Q: A phenylalanine sits on a strand of the target, a FabZ family 3-hydroxyacyl-ACP dehydratase from Lactiplantibacillus pentosus. How does this 63-residue minibinder meet it?

Target: MPRFVFPQIIPEFLVFRQSLVDKVLSFDSDRKEIEVQKNISFSDITFQGHFPDQPIFPGVLQIECAAQATGILVKLLEKDVKINSLPILTSIESAKFKMSIYPGDVIKISVFNLKEIGRFFLAECEIKKDNQICSRIKLSCTNKQ

Starting binder: YDDDFDDDDDDFYIDFYAHIDYENGSVHAKITVNANPEEWAEHKEYYYQQAAWFVLYLEALLQ

The predicted pose of the binder on its target:
Amino acid sequence: MPRFVFPQIIPEFLVFRQSLVDKVLSFDSDRKEIEVQKNISFSDITFQGHFPDQPIFPGVLQIECAAQATGILVKLLEKDVKINSLPILTSIESAKFKMSIYPGDVIKISVFNLKEIGRFFLAECEIKKDNQICSRIKLSCTNKQ
Amino acid sequence: YDDDFDDDDDDFYIDFYAHIDYENGSVHAKITVNANPEEWAEHKEYYYQQAAWFVLYLEALLQ
């Protein structure tokens, strides 16, 4: 029996969603750190026919949230935020998932240990709910040319 | 340039890795599941679902 994810749901998340970050909680230019918030609503991950008991916010969307938060940090540090698009994700060194995220949760995404190596930005991200770590993500991205 | 961000954390469910080469349109990816045999047997559909979503996500990035 295939347990394959519902393709039309996943593509809809990726195609129809441009921004996942709801608000910036803090930005520290000296430490090169940012914390942002996302409120998880049922409409964000609608799986009504297939996951009625456990509608879970997918790990890939957690990765996307982390990438967008990192992109916002980079744009804020550059002080020239006329770029209409966020940096492009180029690698996921690690994305470890420890606790599931559900509709009704409020998650905070922290980005830290930002490093610039050539044209790449490397960052470490933590996603928390209720001050408990849900995931840790190490990623790299680069600005579009 | 040695990175000390070692992840000694043993309580993760799943770990995703990917390197994306936009110029060649290719991705190298790996998924590691941290589950004993009982957890695997009970939750393997969840892990397969996360893996399938990861593949679709990576494909969307290349478009």

A: Every structure and binding outcome here is computed, not measured. That residue, target Phe97, touches binder Tyr13, Ile14 and Phe16, on a strand that pairs with the target's through backbone hydrogen bonds. A binder helix covers the neighboring patch around target Val60. This design is our first baseline.

Q: What happens with binder Asp15 to Asn, Phe16 to Leu and Ala18 to Gln?

A: These strand mutations are predicted to weaken binding greatly. Neutral Asn15 loses the salt bridge to target Lys96, the smaller Leu16 misses target Ile63, and the pose shifts.

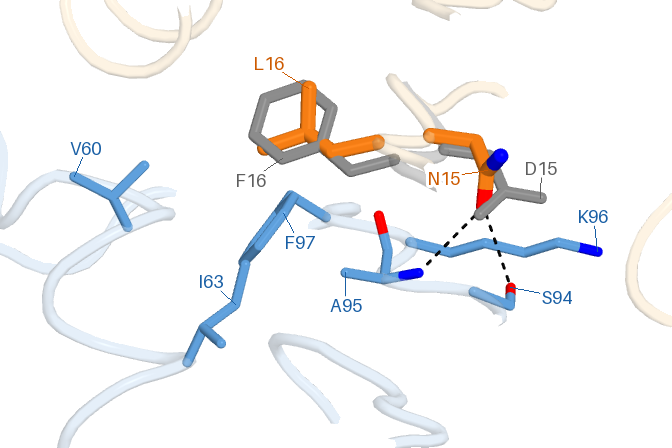
Phe16 to Leu and Asp15 to Asn near target Ile63, Lys96 and Phe97, with old side chains gray, new ones orange and target residues blue. These views use one predicted model apiece and draw its polar contacts as dashes; the text goes by what most predictions agree on, which may be fewer bonds.

Q: And Phe16 to Trp with Glu45 to Asp?

A: The pair is predicted to be damaging. The larger ring adds target Gly59 and Val60, but the binder shifts and its Tyr13 loses a backbone hydrogen bond to target Phe97. Helix position 45 makes no steady contact either way.

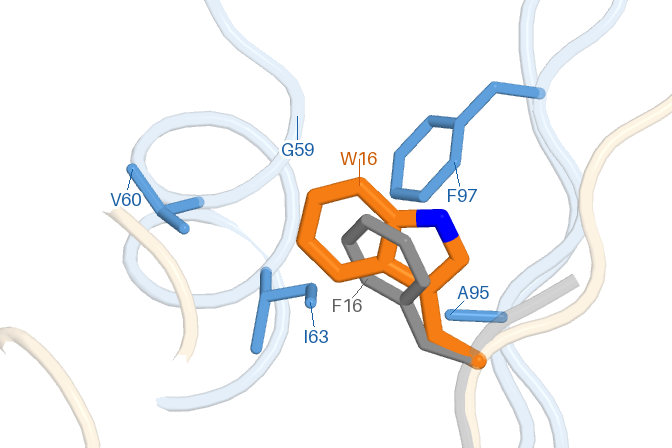
Phe16 to Trp beside target Gly59, Val60 and Phe97.

Q: What about Asp6 to Gln, Phe16 to Tyr and Ile20 to Tyr?

A: Predicted binding is much weaker, with no reliable pose. Binder Ile20 normally rests against target Leu89 and Thr90. The tyrosines may crowd the strand interface, though that is inference.

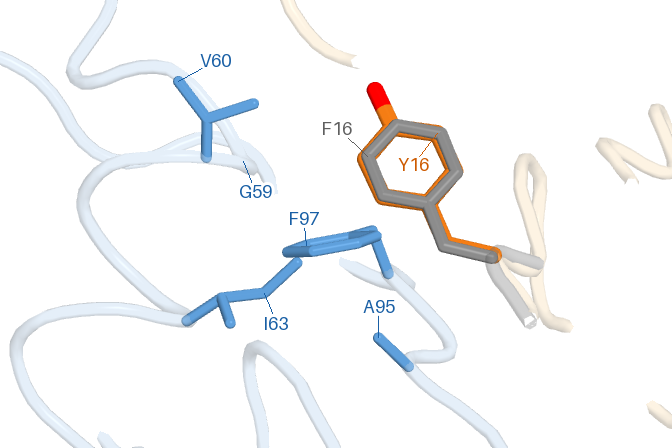
Phe16 to Tyr near target Ile63 and Phe97.

Q: Ile20 to Phe with Tyr57 to His?

A: This step is predicted to be very damaging, and the binder cannot be placed confidently. Its helix residue Tyr57 normally touches target Leu14, Val60, Ile63 and Leu89 and hydrogen-bonds to target Glu64. Histidine may be too small and polar for both jobs.

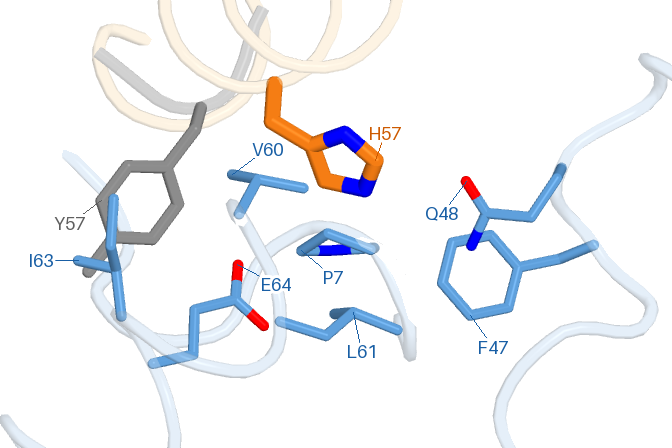
Tyr57 to His near target Val60, Ile63 and Glu64.

Q: Asp15 to Trp with Tyr57 to Pro?

A: Binding is predicted to weaken sharply, again without a dependable pose. Tryptophan cannot form a salt bridge with target Lys96, while proline removes the tyrosine ring and may distort the helix.

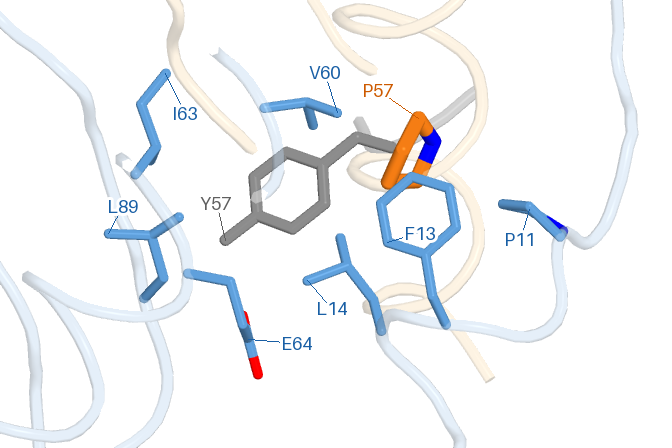
Tyr57 to Pro near target Leu14, Val60 and Glu64.

Q: How do Phe16 to His and Tyr57 to Val fare?

A: They are predicted to be highly damaging, leaving the placement uncertain. Both original rings touch target Ile63, so that hydrophobic patch probably loses cover.

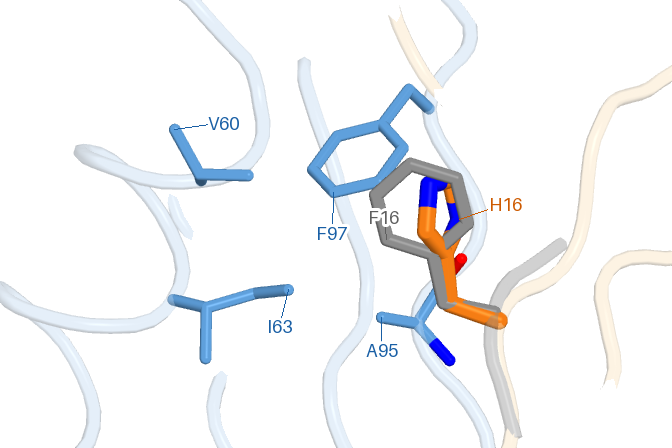
Phe16 to His beside target Ile63 and Phe97.

Q: Asp6 to Gly with Phe16 to Arg?

A: This is predicted to weaken binding. Arg16 keeps the backbone bond to target Ala95 and contact with target Phe97 but loses target Ile63; a charge probably suits that nonpolar spot poorly. Loop position 6 has no steady partner before or after.

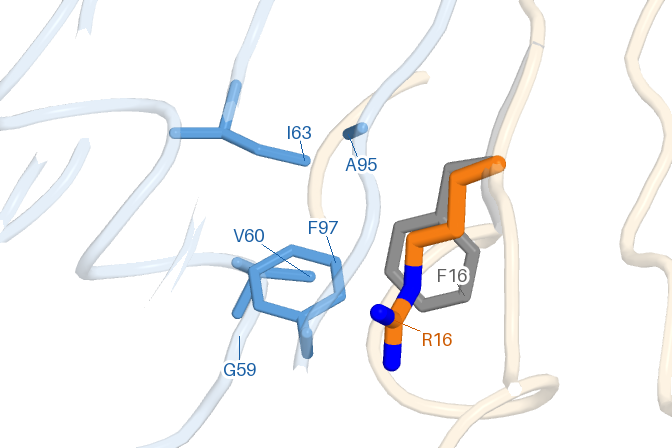
Phe16 to Arg near target Ile63, Ala95 and Phe97.

Q: Phe12 to Trp with Tyr57 to Ser?

A: A large loss of binding is predicted, and no trustworthy pose emerges. Serine seems too short to replace the tyrosine's contacts, though changing binder Phe12, which lies against target Lys96, may also matter.

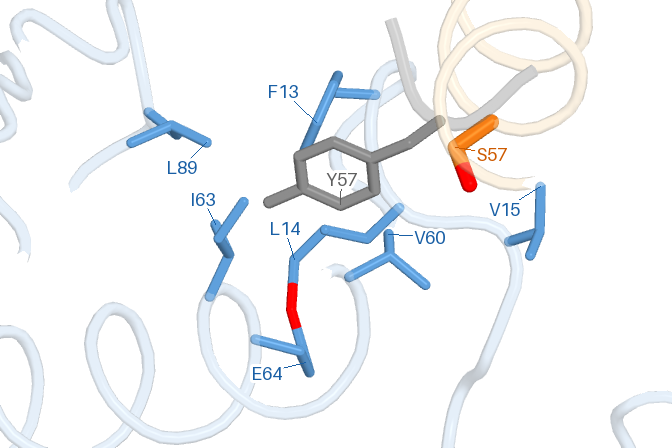
Tyr57 to Ser near target Leu14, Glu64 and Leu89.

Q: Phe16 to Ile with Ala52 to Val?

A: The step is predicted to be damaging. Ile16 keeps the old partners and adds target Ile92, but helix position 52 leaves target Phe4 and only grazes target Phe6. The binder shifts, losing its Tyr13 backbone bond.

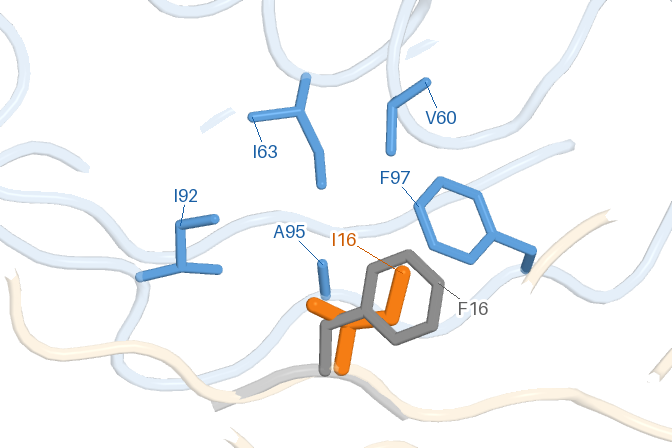
Phe16 to Ile among target Ile63, Ile92 and Phe97.

Q: What if Phe16 to Arg comes with Ala60 to Leu?

A: Binding is predicted to weaken greatly. Arg16 trades target Ile63 for Gly59, and Leu60 touches target Leu14 as alanine does. The pose shifts, perhaps because of the extra bulk on the helix.

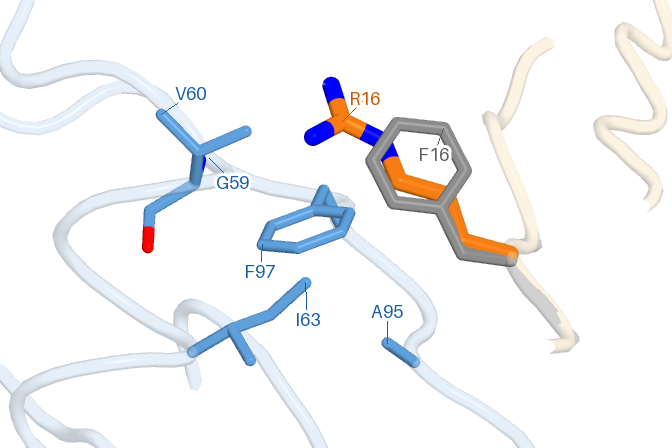
Phe16 to Arg near target Gly59, Ile63 and Phe97.

Q: Phe12 to Pro with Glu45 to Asp?

A: These are predicted to strengthen binding, and both enter the baseline. Pro12 gives up target Lys96 and only brushes target Lys98, while Asp45 has no steady contact. Elsewhere in the binder loop, Phe5 now meets target Lys96 and makes a backbone hydrogen bond to target Lys98, and Asp3 forms a salt bridge with target Arg136. Those gains apparently outweigh losing the binder's Tyr13 backbone bond and Asp15 salt bridge. Proline may reshape the loop, but neither mutation appears alone.

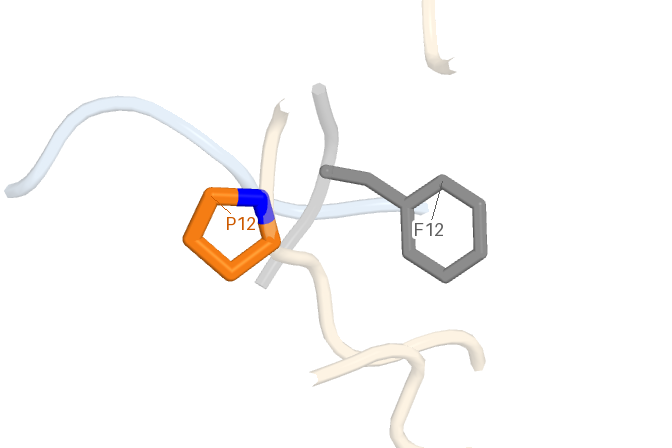
Phe12 to Pro, with the old binder laid onto the new pose and no target residue close enough to draw.

Q: Phe16 to Lys, Tyr22 to Phe and Ala52 to Tyr?

A: Together they are predicted to be severely damaging, with no reliable placement. Possible causes include a charge beside target Phe97, added helix bulk, and loss of the Tyr22 hydroxyl that bonds to the backbone of target Leu89.

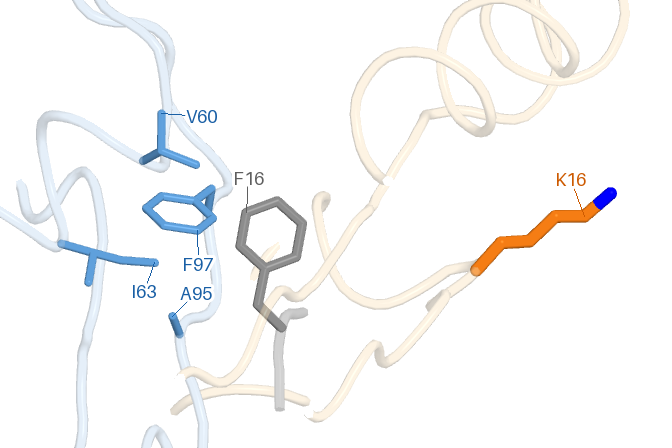
Phe16 to Lys, laid onto the baseline pose, near target Ile63 and Phe97.

Q: Tyr22 to Trp with Ala60 to Val?

A: Weaker binding is predicted. Trp22, in a loop, keeps the hydrogen bond and touches target Ile88, but no longer packs against target Leu89 and Thr90. Val60 still meets target Leu14.

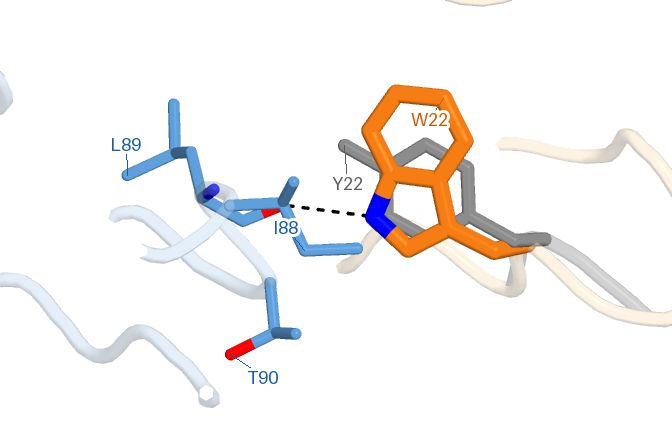
Tyr22 to Trp beside target Ile88, Leu89 and Thr90.

Q: Asp3 to His, Asp6 to Gln and Ile14 to Phe?

A: This step is predicted to weaken binding substantially. In the current baseline both aspartates form salt bridges with target Arg136. Both bridges vanish, and binder Phe5 loses target Ile133 and Cys134. Phe14 keeps its contacts with target Phe97, so a loosened loop seems the likelier cause.

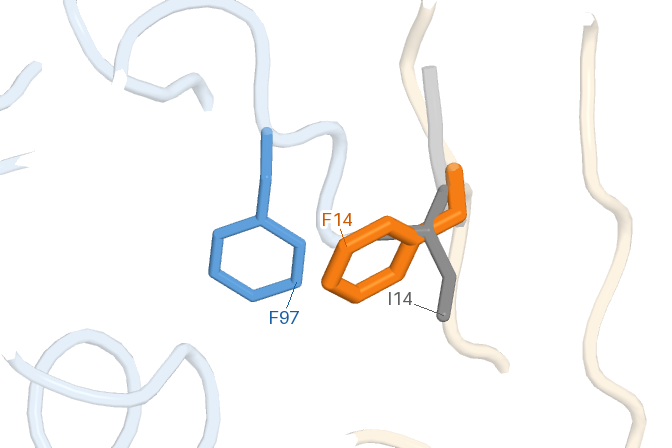
Ile14 to Phe beside target Phe97.

Q: Asp3 to Glu, Asp8 to Glu and Ala18 to Phe?

A: They are predicted to be very damaging, and the pose becomes uncertain. The loop charges are preserved, so one suspect is a large ring where binder Ala18 fits against target Ile92.

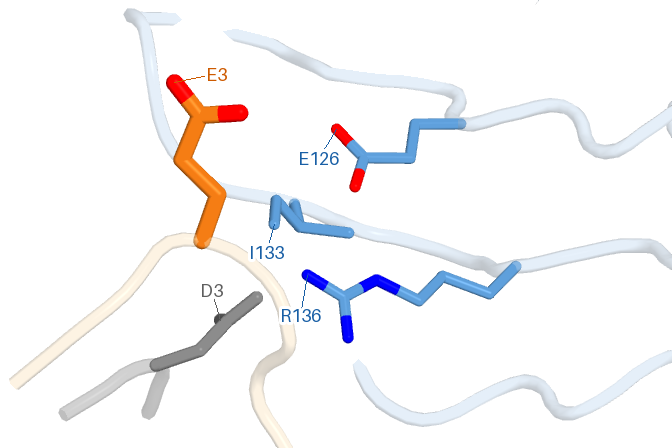
Asp3 to Glu, laid onto the baseline pose, near target Glu126, Ile133 and Arg136.

Q: Tyr17 to Lys, Gln50 to Glu and Trp53 to Leu?

A: The combination is predicted to be advantageous, and all three join the baseline. On the strand, Lys17 replaces packing against target Glu93 with a hydrogen bond to its backbone. On the helix, Glu50 keeps the bond to target Gly59 and adds target Pro58. Trp53 by now touches only target Val60, whereas Leu53 also reaches target Phe47 and Pro58, suggesting a snugger hydrophobic fit. The credit cannot be divided among them.

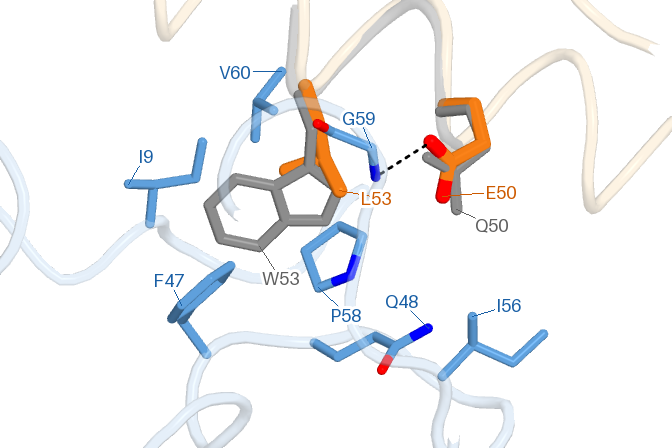
Trp53 to Leu and Gln50 to Glu near target Phe47, Pro58, Gly59 and Val60.

Q: Tyr1 to His with His19 to Val?

A: These are predicted to be tolerated, with binding about unchanged, so the baseline stays. Position 1 loses only glancing contacts, and either side chain at 19 merely skims target Thr90 and Ser91.

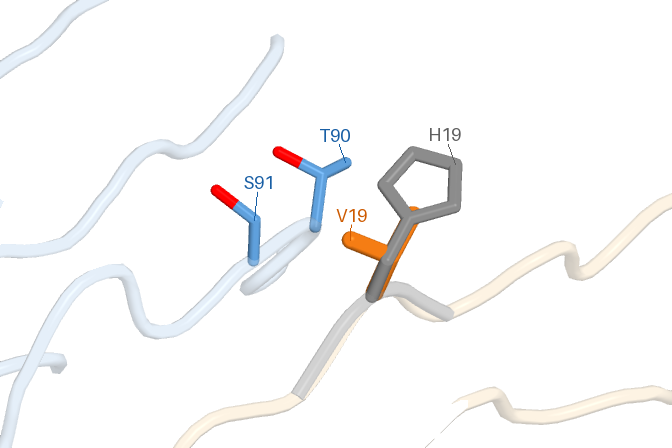
His19 to Val near target Thr90 and Ser91.

Q: Tyr1 to His, Asp6 to Thr and Ile14 to Glu?

A: Predicted binding falls steeply, with no dependable pose. Threonine cannot keep the salt bridge to target Arg136, and glutamate is probably a poor neighbor for target Phe97.

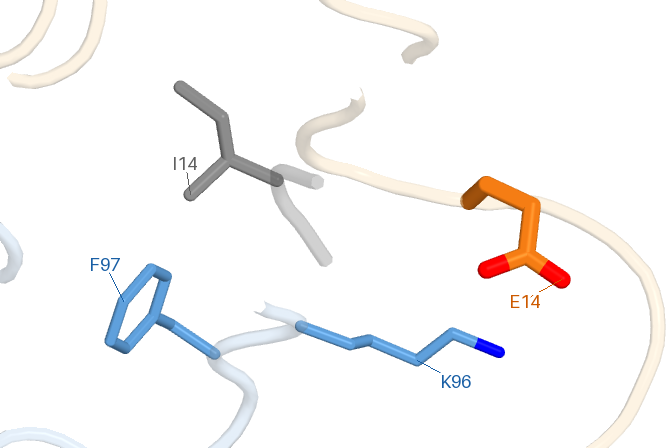
Ile14 to Glu, laid onto the baseline pose, near target Lys96 and Phe97.

Q: Ile14 to Val, Tyr22 to Lys and Leu53 to Arg?

A: This is predicted to weaken binding greatly. Val14 retains its contacts, but Lys22 loses the hydrogen bond and nearly all its packing, and Arg53 loses target Phe47. Both new charges face largely nonpolar surfaces, which may explain the cost.

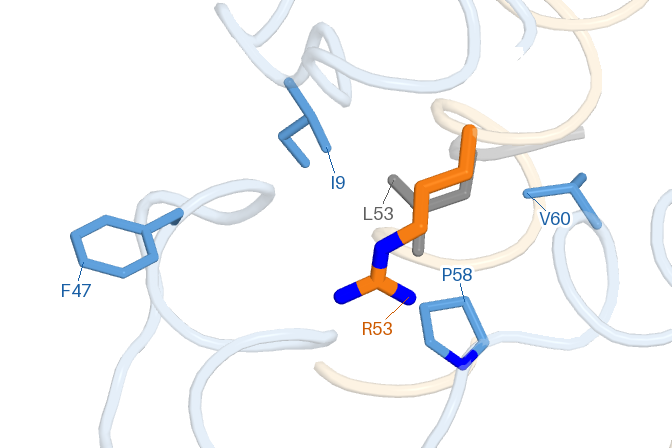
Leu53 to Arg near target Phe47, Pro58 and Val60.

Q: Which design is best overall?

A: It carries Phe12 to Pro, Tyr17 to Lys, Glu45 to Asp, Gln50 to Glu and Trp53 to Leu. It is predicted to bind far better than the start, with a confidently modelled interface.

Final binder: YDDDFDDDDDDPYIDFKAHIDYENGSVHAKITVNANPEEWAEHKDYYYQEAALFVLYLEALLQ

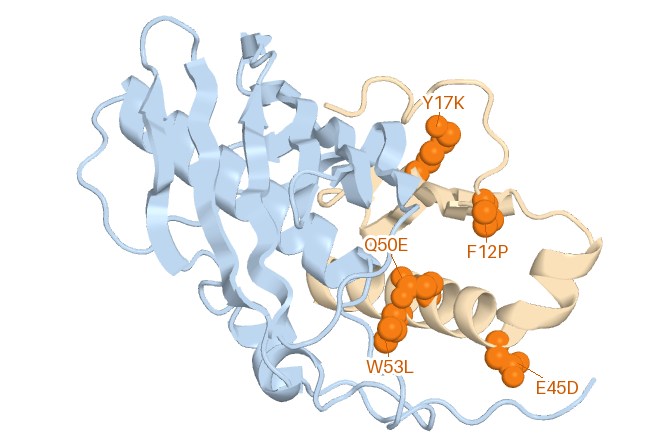
The final complex, with the target pale blue, the binder pale orange and side chains that differ from the start as orange spheres.

Q: What does this target want from a binder?

A: The predictions favor a strand paired with target Thr90 through Phe97, presenting nonpolar Ile14, Phe16 and Ile20 and a small Ala18, followed by Tyr22 for packing and a hydrogen bond. On the binder helix, they favor Glu50 bonding to target Gly59, hydrophobic Leu53 and Phe54 over target Val60, and Tyr57 reaching target Glu64. In the binder loop, they favor Phe5 lying against the target and aspartates near target Arg136.

Mutations always come in groups here, so lessons about single positions are inferences. Still, the predictions disfavor replacing binder Phe16 or Tyr57, enlarging positions 18, 20, 52 or 60, removing the loop's salt bridges, and putting charges at 14, 16, 22 or 53.